# Nanobody variants against a DUF3617 domain-containing protein

The nanobody covers a patch of β-strands and flanking loops on a DUF3617 domain-containing protein from Brevundimonas. This surface mixes aromatic and small nonpolar side chains with polar and charged ones.

Target sequence: MRTIMIGLAMAVLATQAAAQNQTAGFFAFRGEGERGWEATCTLQRVGGRTLQREMTGPRDAQQVIAARSIIGGRCEFRASTTGPLTLEFDDTRFQCPFTSPPGTCGTVIAAGQSGAFDVRIRN

Starting nanobody: QLQLVESGGGLVQAGGSMRLSCAASGSILLYAVGWHRQAPGKQRELVAAISLSGTVYDDSVKGRFTISRDNTKNTVYLQMNSLKVEDTAVYYCARGSGSDVNDFAYWGQGTQVTVSS

A model of the two together, with the target as the first chain:
Amino acid sequence: MRTIMIGLAMAVLATQAAAQNQTAGFFAFRGEGERGWEATCTLQRVGGRTLQREMTGPRDAQQVIAARSIIGGRCEFRASTTGPLTLEFDDTRFQCPFTSPPGTCGTVIAAGQSGAFDVRIRN
Amino acid sequence: QLQLVESGGGLVQAGGSMRLSCAASGSILLYAVGWHRQAPGKQRELVAAISLSGTVYDDSVKGRFTISRDNTKNTVYLQMNSLKVEDTAVYYCARGSGSDVNDFAYWGQGTQVTVSS
């Protein structure tokens, strides 16, 4: 597995140049819910850097993970045991990870439930 | 369904100030929100917009108008100073489908701003 990572260095440079020319986007992901919810995203930035961001909800406050120049990643989340978690996602440059009506991208997670999604650039 | 309700319009003398407000029925945090205006006989034009990704102003209002928002109240404001007769228009609040300040999908009913000399 380390040999695959090393062997991809030269091909990855060519692939990274193509990916940098294709798309990178502004990432934004919002949560709102009863105290005790949380979400963590591991995001890949142009140039191969990885960014880890967390948000958690105090009562009466929205929280957001936002970052520029994102090409991919993964998010995980958990609702509070006491109430639902409302999630929204900016799908301008990324595929919406939820089943949503047109013009929106979001979902409501029941109390005590968890989930995850991959961050994927729109084709 | 998202609703946008403008308030604060009216009559003002040139050189005066006015603040427009727009209350949204849902969260505005992830979205571009802003103001467009339409003068009689002219096309609707962007005045100012704000999102997490940036803030923009039309060149004709830079230095005189300030857009701001309160995400906890789901409200966007336009502070208009040094008003000119040319600023007379119906002002529309708008929200985008995402954070792109060039892509607006939801519109309020508009509020009239009249600047007299």

Numbering runs sequentially along each chain and follows no antibody scheme. All structures and effects on binding described here are computed, not measured.

In the starting model, CDR1 residues S27, L29, L30 and Y31 together cover target A28, R30, Q62, E88 and F89. L52 and S53 of CDR2 and S99 of CDR3 gather around target F26. S99 also hydrogen-bonds to target D90, and framework residue N71 makes a backbone hydrogen bond to target Q62.

## L29→F

Binder L29 rests against target R30 and Q62. Replacing it with phenylalanine is predicted to destabilize the complex. The variant has no reliably modelled binding position, possibly because a rigid ring fits less easily than leucine against these long polar side chains.

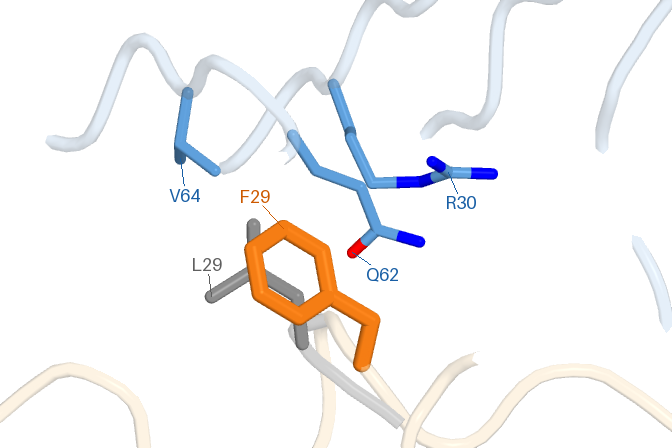
L29→F near target R30, Q62 and V64, with the old side chain in gray, the new one in orange and target residues in blue. The close-ups each come from a single predicted structure, whose polar contacts are dashed; only those that persist from model to model count as bonds in the text.

## S53→Y

This mutation puts tyrosine in place of the CDR2 serine that touches target F26. The predicted effect is destabilizing, and the nanobody's placement becomes uncertain. Aromatic rings can stack, but this site may lack room for a second one.

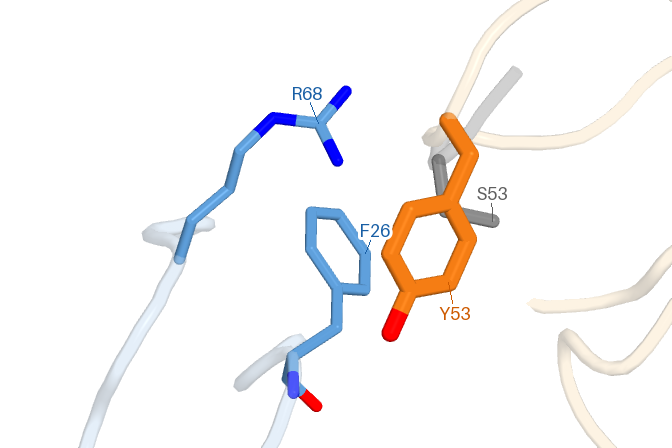
S53→Y overlaid on the earlier design's pose, beside target F26 and R68.

## Y106→P

Y106, at the end of CDR3, only grazes target G103. Proline here is predicted to destabilize the complex greatly, leaving no dependable model of the interface. So small a contact hardly explains the loss. Proline restricts the backbone and removes an amide hydrogen, so it may distort the loop.

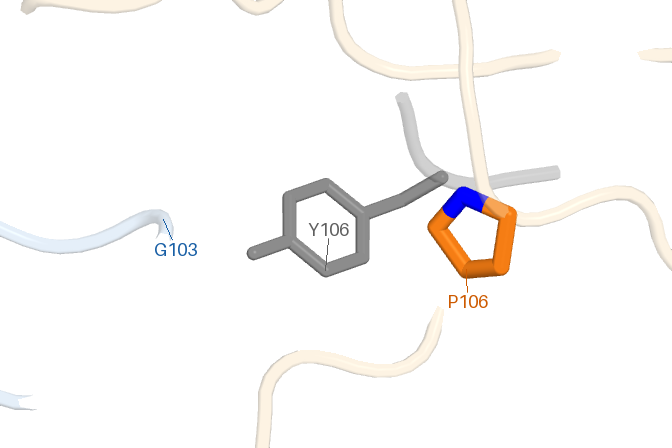
Y106→P superimposed on the earlier design's pose, next to target G103.

## S27→D

Binder S27 hydrogen-bonds to target Q62. With aspartate in its place, the complex is predicted to be far less stable, and no clear binding mode emerges. A carboxylate may be a poor substitute because it is costly to desolvate and cannot donate a hydrogen bond.

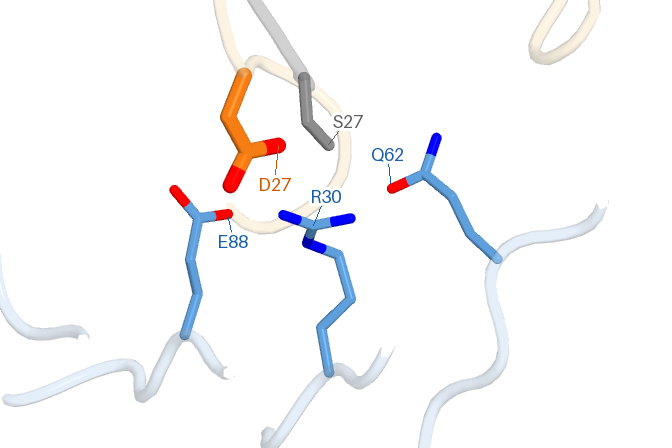
S27→D laid onto the earlier design's pose, with target R30, Q62 and E88.

## S97→R

S97 in CDR3 makes marginal contact with target G103. Mutation to arginine is predicted to stabilize the complex, and this variant becomes the best design so far. R97 brushes target D90 and T92 without forming a salt bridge. These light contacts explain little, although attraction toward the acidic D90 could contribute.

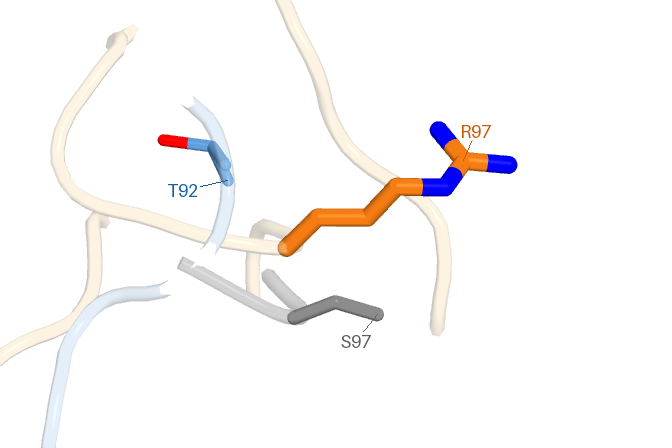
S97→R beside target T92.

## S27→Q/L30→H

In the design carrying R97, binder S27 hydrogen-bonds to target R30 and Q62, while binder L30 sits against target A28, R30, E88 and F89. Changing them to glutamine and histidine is predicted to destabilize the complex severely. The new contacts cannot be assigned, and either the longer side chain at 27 or the more polar one at 30 could be responsible.

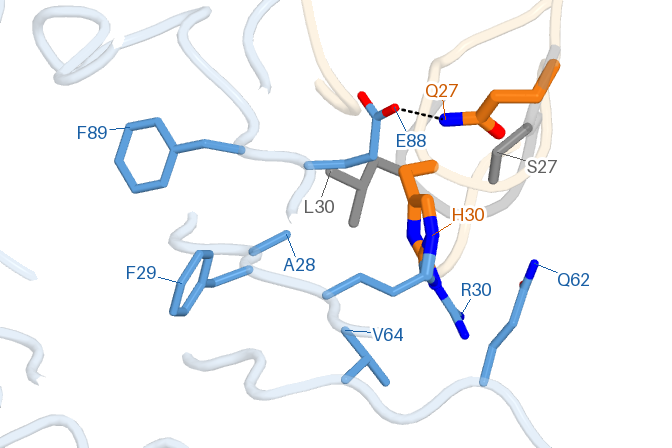
S27→Q/L30→H among target residues including A28, R30, Q62, E88 and F89.

## L30→R

Here binder L30 alone changes, bringing arginine to its site against target A28, R30, E88 and F89. A large destabilization is predicted, with no trustworthy bound arrangement. Despite the nearby acidic residues, the site probably calls for nonpolar packing, and the target's own R30 may repel the added charge.

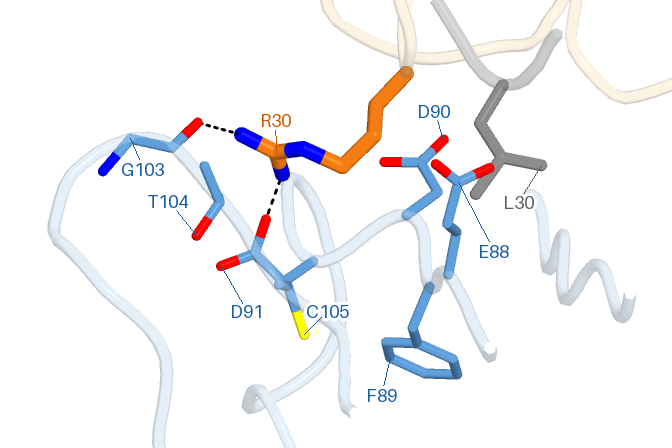
Binder L30→R with nearby target residues including E88, F89, D90 and D91.

## L30→Q

Glutamine replaces the same leucine, offering an uncharged side chain to the patch around target A28 and F89. It too is predicted to destabilize the complex greatly, and the interface is left undefined. Charge alone therefore seems not to explain the arginine result, and lost hydrophobic packing fits both variants.

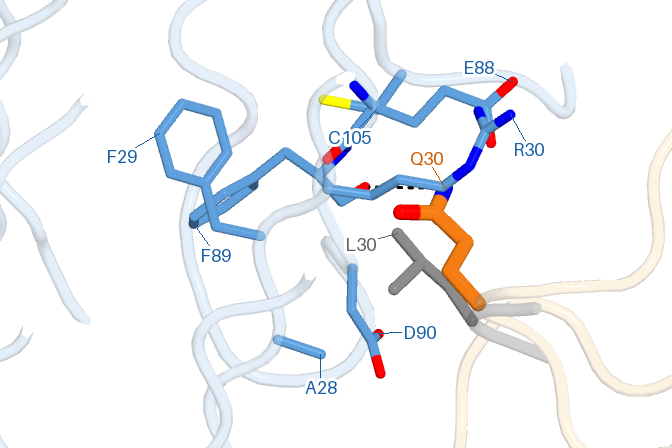
Binder L30→Q facing target residues including A28, R30, E88 and F89.

## L29→R

Binder L29, which lies against target R30 and Q62, becomes arginine. Predicted stability falls sharply, and the nanobody cannot be placed with confidence. Repulsion from target R30 is plausible. Together with the phenylalanine variant, this suggests a preference for a medium-sized aliphatic side chain.

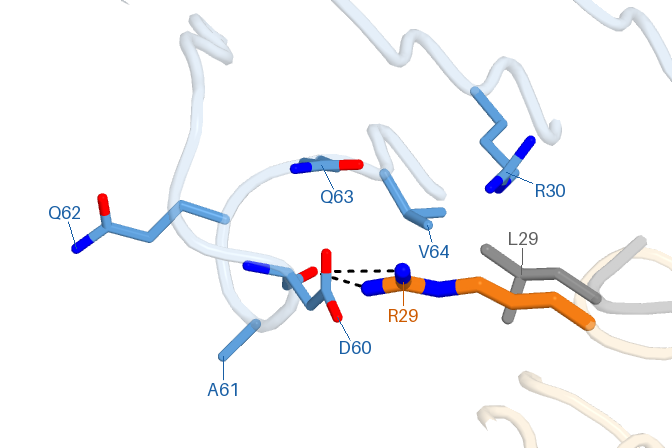
L29→R near target R30 and the stretch from D60 to V64.

## S27→E/G98→H

Glutamate replaces binder S27, the hydrogen-bond partner of target R30 and Q62, and histidine replaces binder G98, which skims target D90 and T92. The pair is predicted to destabilize the complex strongly and yields no reliable pose. The acid at 27 echoes the earlier aspartate, but losing a flexible glycine could also strain CDR3, and the two effects cannot be separated.

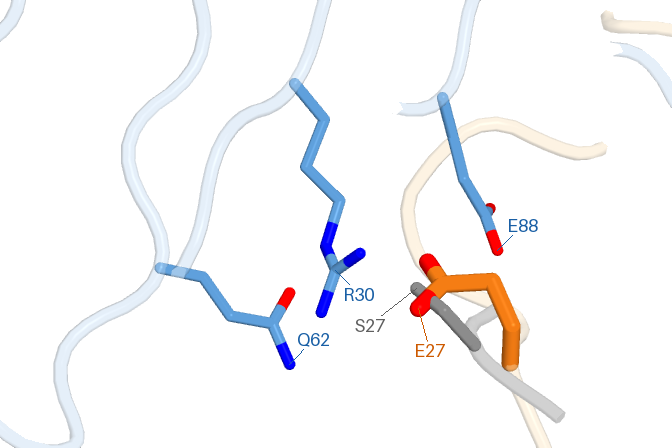
The S27→E mutation with target R30, Q62 and E88.

## Y31→K

Binder Y31 both leans on target E88 and hydrogen-bonds to it. Lysine at this position is predicted to destabilize the complex greatly. It could in principle pair with the glutamate, but no convincing interface forms. The ring and hydroxyl of tyrosine probably provide a fit that opposite charge alone cannot replace.

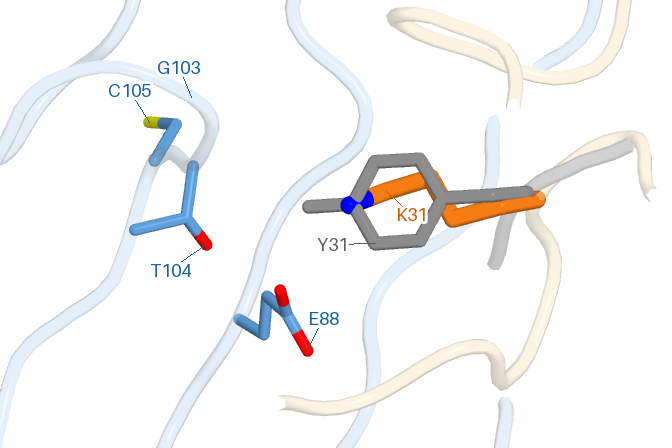
Y31→K overlaid on the earlier design's pose, with target E88, G103, T104 and C105.

## S27→D in the presence of R97

Aspartate again replaces binder S27, now in a design where the serine hydrogen-bonds to both target R30 and Q62. The prediction is once more a large destabilization with uncertain geometry. A neighboring arginine apparently does not ensure that an acid suits the site, perhaps because target E88 is also near.

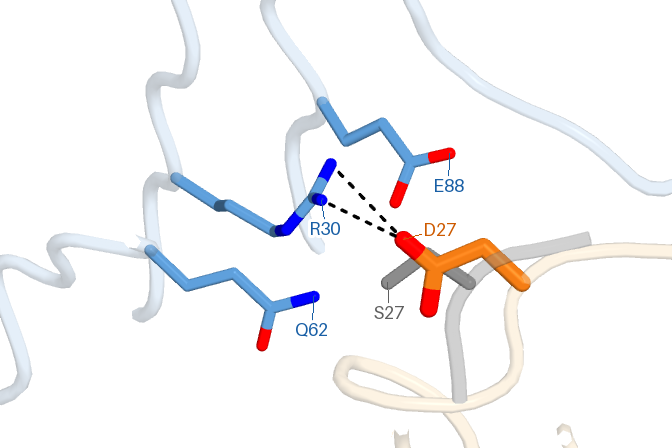
S27→D shown with target R30, Q62 and E88.

## V56→W/R97→S

Binder V56 in CDR2 has no persistent target contact, and binder R97 lightly touches target D90 and T92. Introducing tryptophan at 56 while restoring serine at 97 is predicted to destabilize the complex. Neither new residue holds a steady contact, although binder N74 gains a hydrogen bond to target Q62. Losing the arginine is a likely cause given its earlier benefit, but the tryptophan's own effect is unknown.

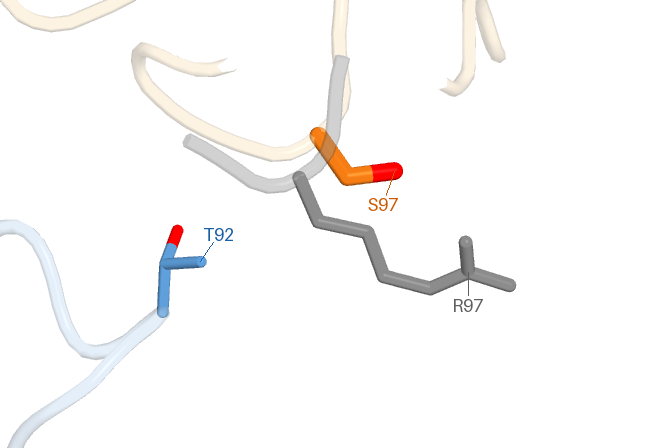
The R97→S mutation beside target T92.

## R97→Y

This variant exchanges binder R97, on the fringe of target D90 and T92, for tyrosine. The complex is predicted to be less stable than with the best design so far. Y97 makes only glancing contact with target G103. Arginine thus outperforms both a small and a bulky neutral residue, which hints that its charge matters.

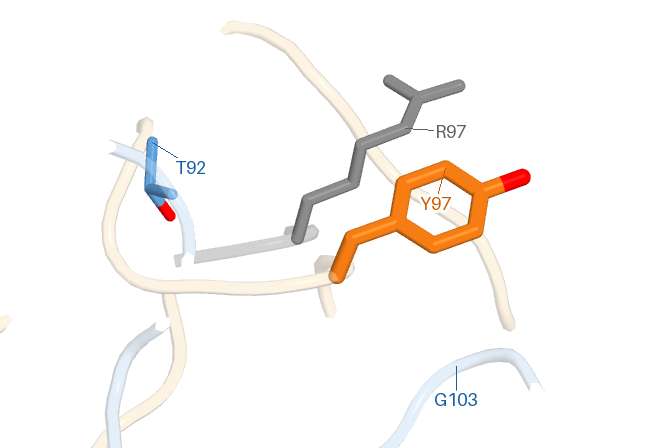
R97→Y near target T92 and G103.

## L30→I/S99→T

Binder L30 contacts target A28, R30, E88 and F89, while binder S99 at this stage simply rests on target F26. Substituting isoleucine and threonine is predicted to stabilize the complex, and both join R97 in the best design so far.

I30 keeps the leucine's partners and adds target D90. T99 stays against F26 and forms backbone and side-chain hydrogen bonds to D90, while binder S53 loses a backbone hydrogen bond to target R68. These β-branched residues may refine the fit while preserving each site's chemistry, but neither can be credited alone.

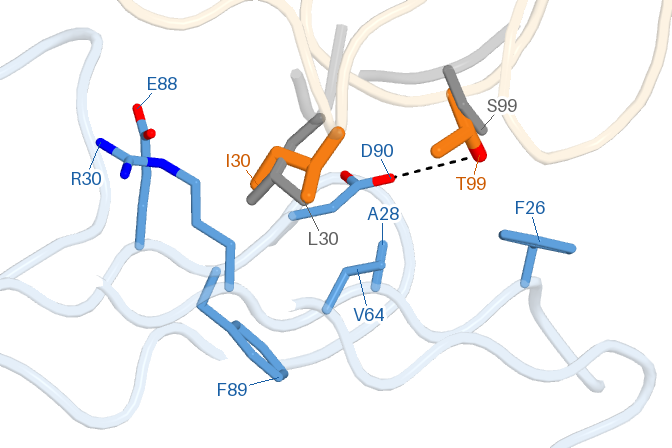
L30→I/S99→T with target residues including F26, A28, R30, E88, F89 and D90.

## L52→F

L52 in CDR2 lies against target F26. Enlarging it to phenylalanine is predicted to destabilize the complex greatly. F52 retains that contact and reaches target V64, but neighboring binder S53 loses its contact with F26. The ring may push the loop out of position, which would show how an added contact can come with a poorer overall fit.

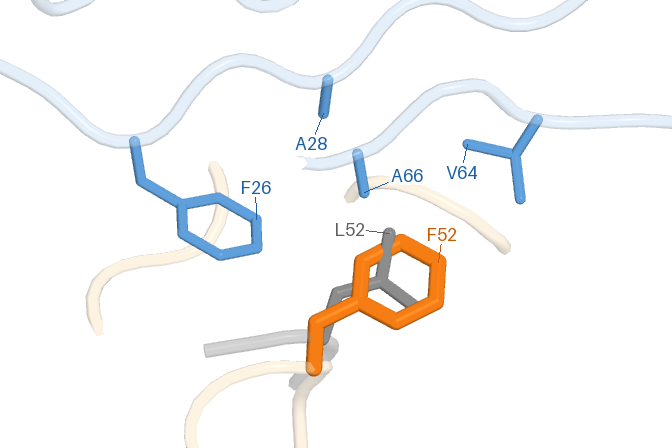
L52→F among target F26, A28, V64 and A66.

## S53→E

Binder S53, in contact with target F26, changes to glutamate. The mutation is predicted to stabilize the complex and is carried forward. E53 still touches F26, regains the backbone hydrogen bond to target R68 and adds a salt bridge to it. Unlike the earlier tyrosine, glutamate offers a flexible chain with a complementary charge, which probably accounts for the gain.

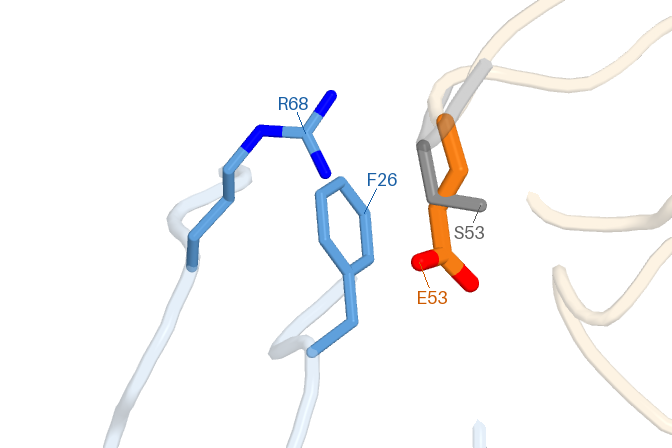
S53→E beside target F26 and R68.

## S27→R/Y106→N

Binder S27 hydrogen-bonds to target R30 and Q62, and binder Y106 now hydrogen-bonds to the backbone of target G103. Changing them to arginine and asparagine leaves predicted stability about the same, so the best design so far is retained.

R27 lies along target R30 and Q62 and forms a salt bridge with target E32, but brings its positive charge close to that of R30. N106 has no lasting contact, and binder I30 loses its packing against target R30 and D90. Gains and losses may cancel. The tolerance of asparagine in this pair also fits a backbone explanation for the earlier proline result.

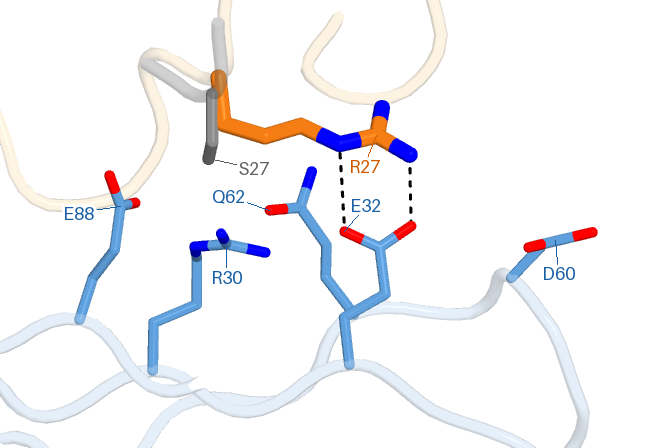
The S27→R mutation with target R30, E32, D60, Q62 and E88.

## S97→R/L30→I/S99→T/S53→E

The best design overall carries these four mutations. Its interface is modelled with confidence, and its complex is predicted to be far more stable than the starting one.

Final nanobody: QLQLVESGGGLVQAGGSMRLSCAASGSILIYAVGWHRQAPGKQRELVAAISLEGTVYDDSVKGRFTISRDNTKNTVYLQMNSLKVEDTAVYYCARGRGTDVNDFAYWGQGTQVTVSS

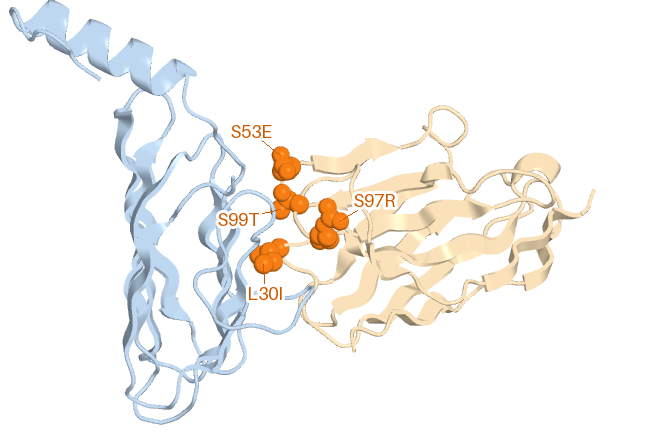
The whole final complex, with the target in pale blue, the binder in pale orange and side chains that differ from the start as orange spheres.

## What the target favors in a binder

The predictions favor a closely fitted CDR1 as the core of the interface. Binder position 30 suits an aliphatic side chain against the patch around target A28 and F89, position 29 suits leucine against target R30, Q62 and V64, and position 31 suits tyrosine paired with target E88. Serine at 27 supplies hydrogen bonds to target R30 and Q62, although arginine is tolerated there alongside Y106→N.

Around target F26, the favored binder residues are leucine at 52, glutamate at 53 to pair with target R68, and threonine at 99, whose benefit is computed only together with isoleucine at 30. Arginine is preferred at binder position 97 despite its sparse contacts. Binder N71 and Y106 add hydrogen bonds to target Q62 and G103, respectively.

In the binder, the predictions argue against acids at 27, polar or charged residues at 30, positive charge at 29 or 31, aromatic rings at 29, 52 or 53, and proline at 106. Added charge is expected to help at select positions near an opposite charge, provided it does not replace the nonpolar and aromatic side chains that carry the interface.